# Side-chain replacements in a minibinder against a DUF4625 domain

An exposed β-strand flanked by acidic residues poses a mixed chemical problem: a binder must satisfy its backbone hydrogen bonds, cover its hydrophobic side chains and accommodate the nearby negative charge. The target here, a DUF4625 domain-containing protein from Bacteroidota, presents such a site to a 68-residue minibinder. All structures and binding changes below are computed predictions, not experimental observations.

Target: MKKLLLFIFVLGAVNMACTDRDDDPTAVNIRIKNSSTIQFDEVVVGDEEHLYEDLAQDSFSEYKEYEMAYRYAYIRITSGEESFVLQPIDFVGEEELPFGLYTYDLNLTEEGEVTLEFVID

Starting binder: PEREYELYRDPERGIIAYLYQKGDNNYRAIIYKNGKRWLQVFFRVSKKLPKEKAYEIILEFIKRFINQ

The two are predicted to dock like this:
């Protein structure tokens, strides 16, 4: 009974995912925008340590593929010898992003706090 | 207004860490290494999490970061 139900569910998912979406993105694609006033030597995103390098002020990185991502993320920005971190804690019930193209638009306050504006591209 | 707390100190490694509460659910940690600002961490905490638990998690995060 459980094996049969699982088989039926898997077949349904495969039909919906693969055959009718020629123009649609096939992954979660995220790039970084540096909206701050400083150079980002490195930007690390999430627990999987997606790494973006050498982002000048007002520039965009290339897109990177994620297996799973959310509208929020752990962010570590390194500039020179200093690091700036955004650490979300205990966010329950957030839904993973559907396949698409997205931007994490990062800025720093005067105090050095990382802000993240989520953008659907 | 911001409230300051001393979170952690390791004199042998030249580390002093302060925690600032910026509101009920927002914290900032500033870590100095050898007298220079080295790391700043902004914690966004769920409203559902008790403050005592948030402090424990923040402290553990900072200790792990420093010890890596």
């Amino acid at each position: 009974m459980k094996k049969l139900l699982l088989f039926i569910f898997v077949l349904g998912a495969v039909n919906m995912a693969c055959t009718d979406r020629d123009d649609d993105p096939t992954a979660v694609n995220i790039r970084i925008k540096n909206s701050s006033t400083i150079q980002f030597d490195e930007v690390v995103v999430g627990d999987e340590e997606h790494l973006y390098e050498d982002l000048a002020q007002d520039s965009f990185s290339e897109y990177k593929e994620y297996e799973m991502a959310y509208r929020y993320a752990y962010i570590r920005i390194t500039s020179g010898e200093e690091s700036f971190v955004l650490q979300p804690i205990d966010f329950v019930g957030e839904e993973e992003l559907p396949f698409g193209l997205y931007t994490y638009d990062l800025n720093l306050t005067e105090e050095g706090e990382v802000t993240l504006e989520f953008v659907i591209d | 207004p911001e409230r300051e707390y001393e979170l952690y100190r390791d004199p042998e490694r030249g580390i002093i860490a302060y925690l600032y509460q910026k509101g009920d659910n927002n914290y900032r940690a500033i870590i100095y290494k050898n007298g220079k600002r080295w790391l700043q961490v902004f914690f966004r905490v769920s409203k559902k999490l008790p403050k005592e638990k948030a402090y424990e998690i923040i402290l553990e995060f900072i200790k792990r970061f420093i010890n890596q």

The binder's fourth strand pairs with the target from S83 to I89. Its second and third strands face the target's E111 and E113, and its helix lies against Y74, Q87 and I89. Throughout, residues numbered up to 68 belong to the binder, and higher numbers to the target. Each round is compared with the parent, the best design so far.

## Round 1: F42L

F42, in the pairing strand, forms backbone hydrogen bonds with V85 and Q87 and rests against L86 and E113. With leucine here, predicted affinity increases, and the variant becomes the parent. L42 keeps the backbone bonds and the L86 contact but leaves E113, while Q40 gains contact with G112. A smaller aliphatic side chain may fit more easily beside L86.

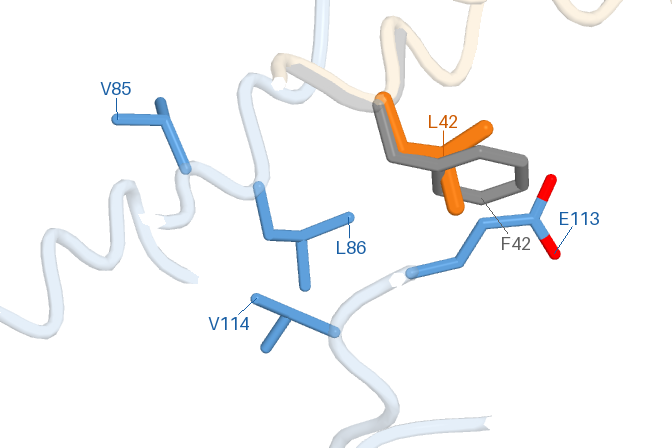
F42L near target V85, L86 and E113, with the old side chain in gray, the new one in orange and target residues in blue. Each close-up shows one of several predicted models, with close polar atoms joined by dashes; the discussion ignores those that don't recur across predictions.

## Round 2: K22Y, R28M, L42I and R44Q

K22 forms salt bridges with E111 and E113, and R28 with E111. L42 touches L86, and R44 touches L86 and F91. The combination underperforms badly in silico and is dropped. I42 and Q44 preserve the strand pairing, but those salt bridges disappear, as does the Q40 hydrogen bond to E82. Removing several positive charges beside an acidic surface may be costly, although no single replacement can be blamed.

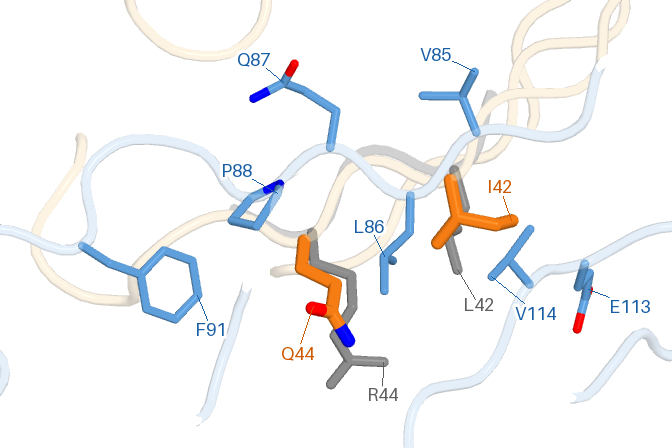
R44Q and L42I beside target L86, Q87, F91 and E113.

## Round 3: W38R

W38 binds S83 through its backbone alone. Arginine leaves predicted affinity essentially unchanged, so the parent stays. R38 keeps that bond and reaches E81, while the helix loses contact with Y74 and R76. The backbone probably matters more here than the side chain.

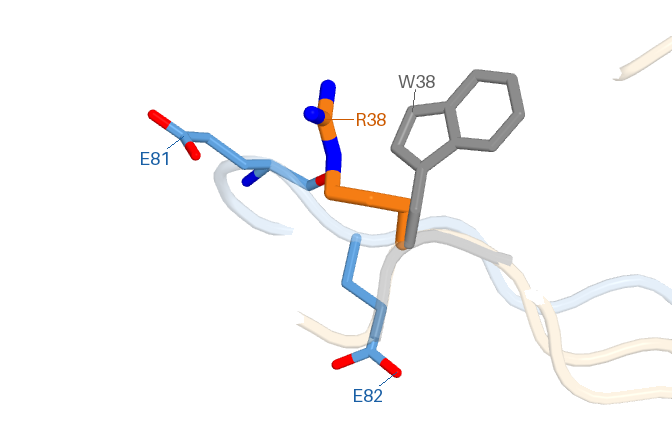
W38R near target E81 and E82.

## Round 4: I58W

I58, in the helix, lies against I89. Tryptophan is expected to reduce affinity sharply and is not kept. W58 finds no stable target contact, and L49 loses D90, although F65 and Q68 gain contacts with V85 and R76. The large indole probably shifts the helix.

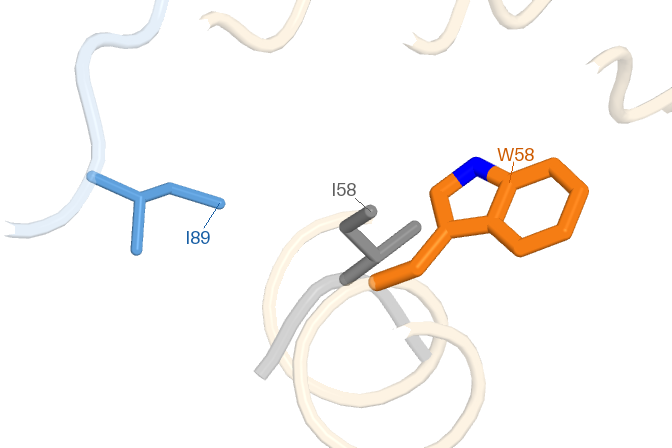
I58W beside target I89.

## Round 5: R37S

R37, early in the pairing strand, forms a salt bridge with E82. The serine variant performs about as well in silico, and the parent is retained. S37 hydrogen-bonds to E82 instead, suggesting that a small polar group can stand in for this charge.

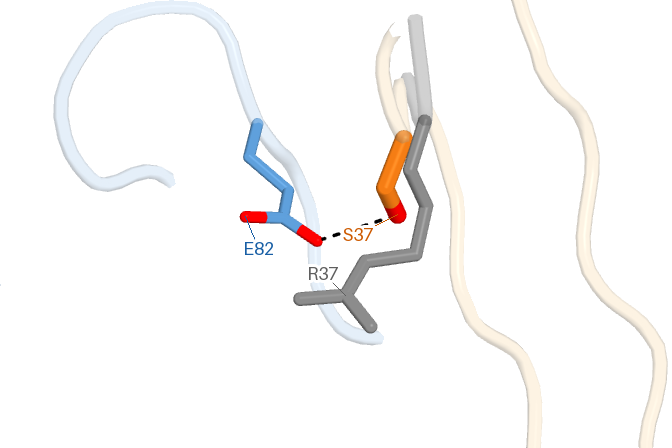
R37S beside target E82.

## Round 6: Q40R

Q40 pairs with the backbone of S83 and V85, hydrogen-bonds to E82 and touches F84 and G112. Arginine is expected to enhance affinity and is carried forward. R40 keeps the pairing, forms a salt bridge with E82 and hydrogen-bonds to the E111 backbone. Its reach plausibly lets it engage both acidic regions.

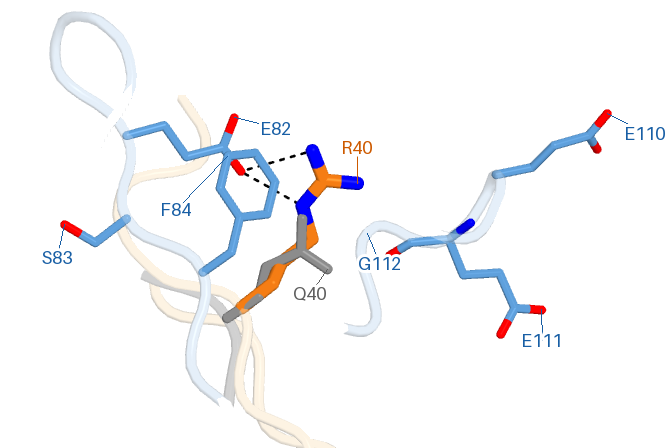
Q40R among target E82, F84, E111 and G112.

## Round 7: V41F

V41 sits against V85 in the middle of the paired strands. Predicted affinity decreases steeply with phenylalanine, so valine stays. F41 still touches V85, but L39 loses S83 and V85, and F61 loses Y74. The ring seems to crowd its neighbors, and it also replaces a β-branched residue well suited to a strand.

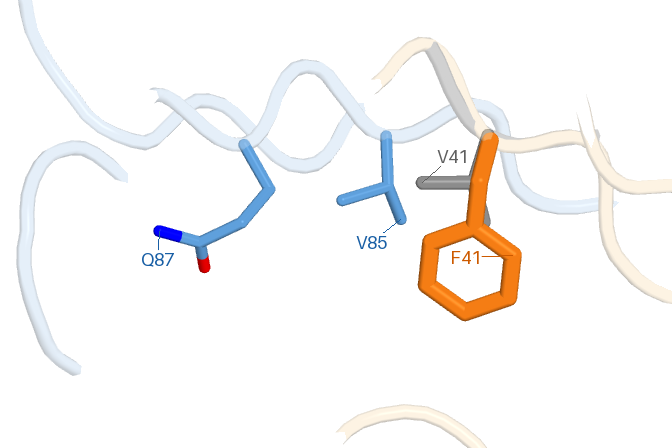
V41F beside target V85 and Q87.

## Round 8: V41Y, L42W, K48Y and F65T

V41 touches V85, and L42 touches L86 and E113. K48, in a loop, only grazes D90 and V92, and F65 in the helix has no lasting target contact. This variant underperforms the parent by a wide margin in silico and is discarded. It cannot be placed reliably on the target, so its contacts are unknown. Adjacent large aromatics may obstruct strand pairing, consistent with V41F.

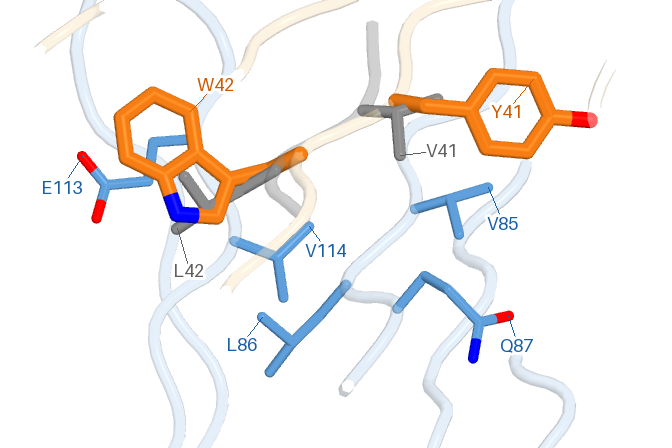
L42W and V41Y near target V85, L86, Q87 and E113.

## Round 9: K48M

K48 makes only glancing contact with D90 and V92. Methinone-for-lysine exchange leaves predicted affinity about level, and the parent stands. M48 has no persistent target contact, suggesting that this loop position contributes little.

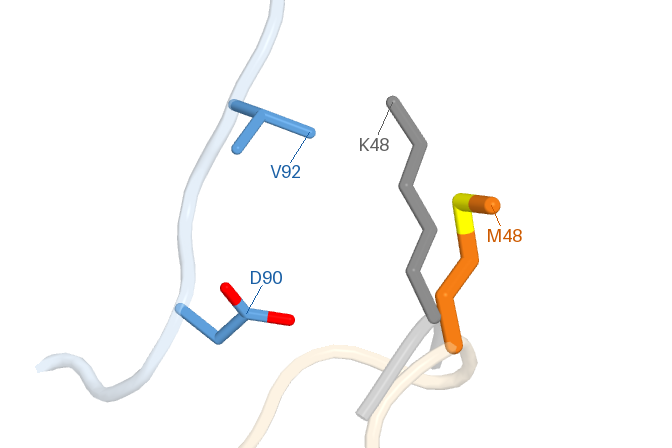
K48M near target D90 and V92.

## Round 10: R28Y, R40N, R44L and F65Q

R28 now forms a salt bridge with E113, and R40 bridges E82 and the E111 backbone. R44 lies on L86 and F91, while F65 remains away from the target. Together the replacements outperform the parent in silico, and all are carried forward.

Y28 lies across E111, G112 and E113 and hydrogen-bonds to the backbone of E111 and G112. N40 keeps the strand pairing and bonds to E82 and the S83 backbone, while R37 moves from E82 to the E111 backbone. L44 covers L86 and F91, and Q65 makes no stable contact. Well-placed hydrogen bonds and a nonpolar side chain at 44 may outweigh the lost salt bridges, but this round cannot apportion the gain.

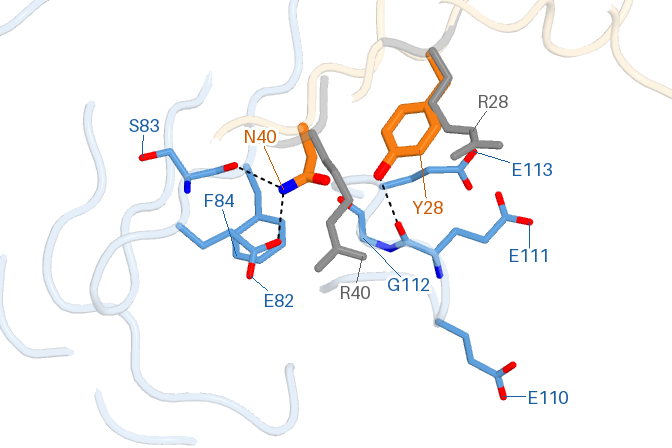
R40N and R28Y near target E82, S83, E111, G112 and E113.

## Round 11: K22L, R37P, V41I and F61I

K22 pairs its charge with E111 and E113, and R37 bonds to the E111 backbone. V41 touches V85, and F61 in the helix touches Y74 and Q87. Predicted affinity decreases, and the set is rejected. L22 and P37 only brush the target, I41 keeps V85, and I61 trades Y74 for I89. Lost polar contacts, proline in a strand or the missing aromatic ring could each contribute.

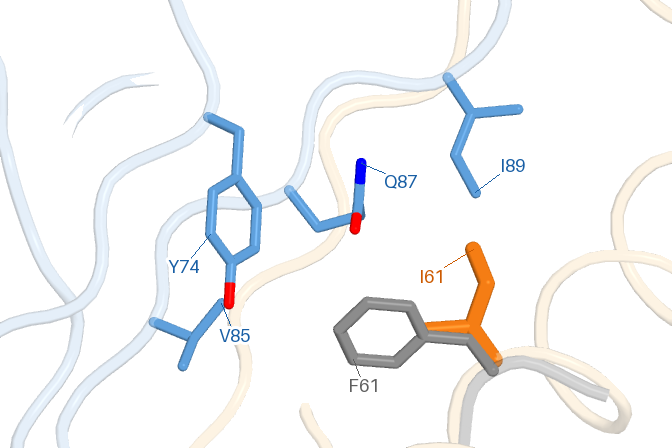
F61I among target Y74, V85, Q87 and I89.

## Round 12: L39Y, N40E, V41P and L42Y

These consecutive residues form the heart of the pairing strand, contacting E82 through Q87. Replacing them is expected to reduce affinity greatly, and the parent remains. No dependable bound arrangement emerges. Proline lacks a backbone NH and distorts strands, and E40 would bring negative charge near E82. Either could disrupt the interface, as could the bulky tyrosines.

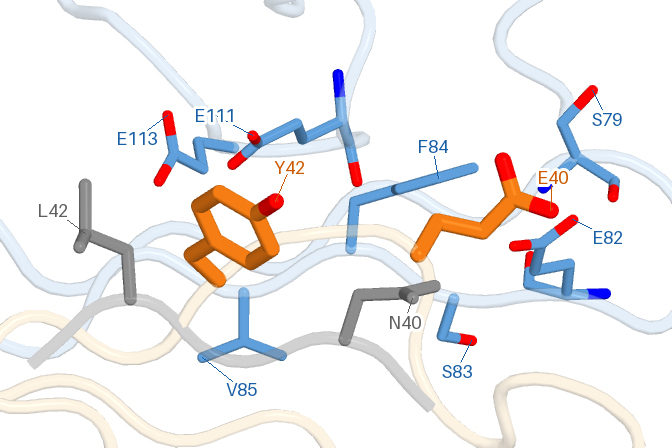
N40E and L42Y, with the variant overlaid on the parent's pose, near target E82, F84, V85 and E113.

## Round 13: K22I

K22, in the second strand, forms salt bridges with E111 and E113. Isoleucine makes no appreciable difference in silico and is not adopted. I22 only skims E113, so these salt bridges appear dispensable in this parent, perhaps because water competes for the charges. Their loss alone is unlikely to explain round 11.

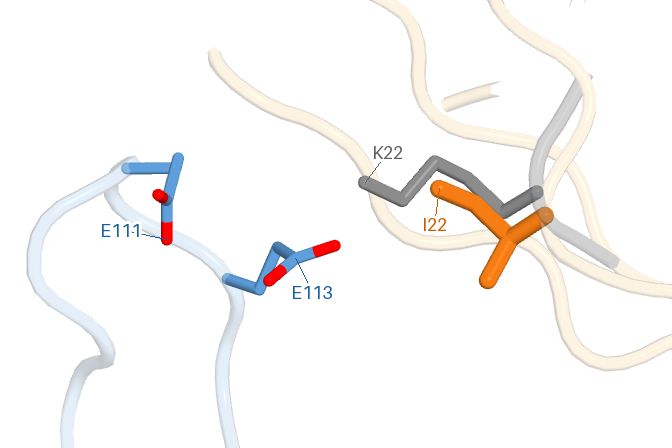
K22I near target E111 and E113.

## Round 14: R37Y

R37 hydrogen-bonds to the E111 backbone. With tyrosine, predicted affinity decreases markedly, so arginine stays. Y37 settles against E82 and F84 and bonds to the S83 backbone, but Y28 loses its hydrogen bonds to E111 and G112. Since serine is tolerated in an earlier parent, the likely problem is a bulky ring rearranging its neighbors rather than the lost charge.

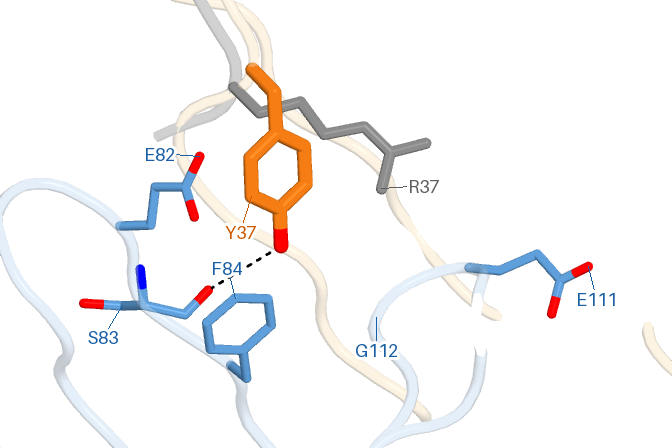
R37Y among target E82, S83, F84, E111 and G112.

## Round 15: Y28R

Y28, in the third strand, covers E111 to E113 and bonds to the backbone of E111 and G112. Restoring arginine underperforms in silico, and tyrosine is kept. R28 forms a salt bridge with E111 and retains the bond to its backbone, but loses G112. R37 returns to E82, and N40 loses its side-chain bonds to E82 and S83. This isolated reversal supports a contribution from Y28 in round 10.

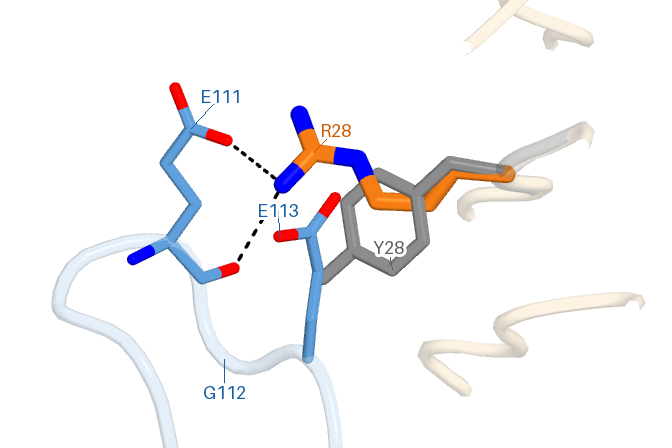
Y28R beside target E111, G112 and E113.

## Round 16: Y28K

The parent's Y28 again starts against E111, G112 and E113. Lysine is expected to reduce affinity and is set aside. K28 forms salt bridges with both glutamates but makes no backbone hydrogen bonds to them or to G112, and R37 and N40 rearrange as with arginine. A ring and hydroxyl apparently suit this surface better than a positive charge.

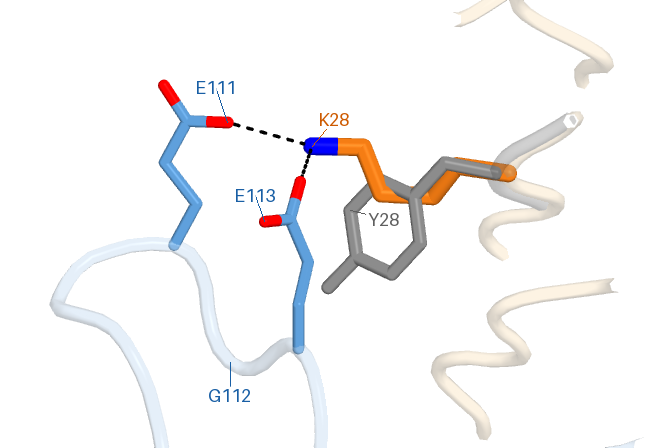
Y28K beside target E111, G112 and E113.

## Round 17: K36S

K36, at the start of the pairing strand, has no sustained target contact. Predicted affinity holds steady with serine, and the parent is unchanged. S36 also stays clear of the target, which probably explains the indifference.

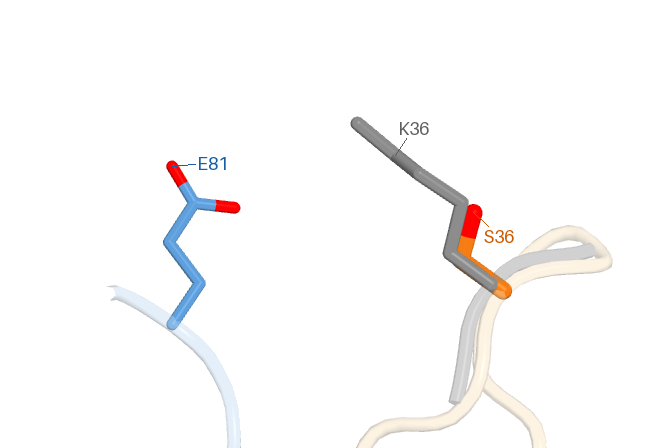
K36S near target E81.

## The resulting design

The best design is the round 10 variant, which differs from the start by R28Y, Q40N, F42L, R44L and F65Q. It far outperforms the starting binder in silico, and its interface is predicted with confidence.

Final binder: PEREYELYRDPERGIIAYLYQKGDNNYYAIIYKNGKRWLNVLFLVSKKLPKEKAYEIILEFIKRQINQ

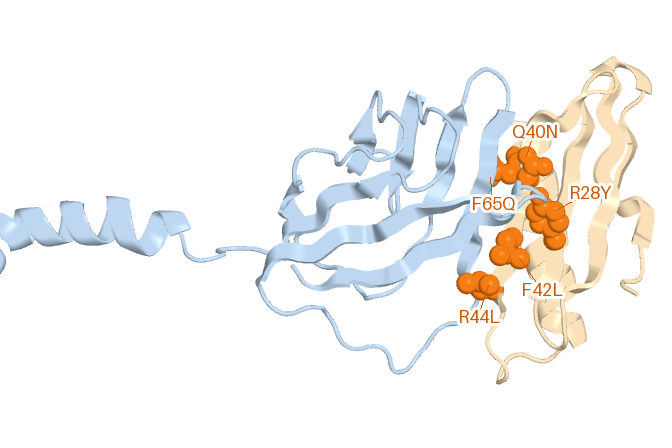
The final complex, with the target in pale blue, the binder in pale orange and side chains that differ from the start as orange spheres.

## What the target asks of a binder

The predictions favor an intact binder strand whose backbone, at positions 38, 40, 42, 44 and 46, pairs with the target's S83, V85, Q87 and I89. Along it, they favor compact hydrophobic side chains: valine at 41 against V85 and leucine at 42 against L86. Leucine at 44 covers L86 and F91, although its benefit is not isolated. F43, V45 and I57 gather around I89, and F61 meets Y74 and Q87.

Near the acidic residues, the predictions favor well-placed hydrogen bonds over positive charge alone. Tyrosine at 28 is preferred to arginine or lysine, and position 40 suits a hydrogen-bond donor that reaches E82, such as arginine or, in the final combination, asparagine. Positions 22, 36, 38 and 48 tolerate the single replacements tried.

The clearest predicted liabilities are large aromatics at 37, 41 and 58. Combinations that put proline or several bulky rings into the pairing strand, or strip the charge from 22 and 28 together, also fare poorly in silico.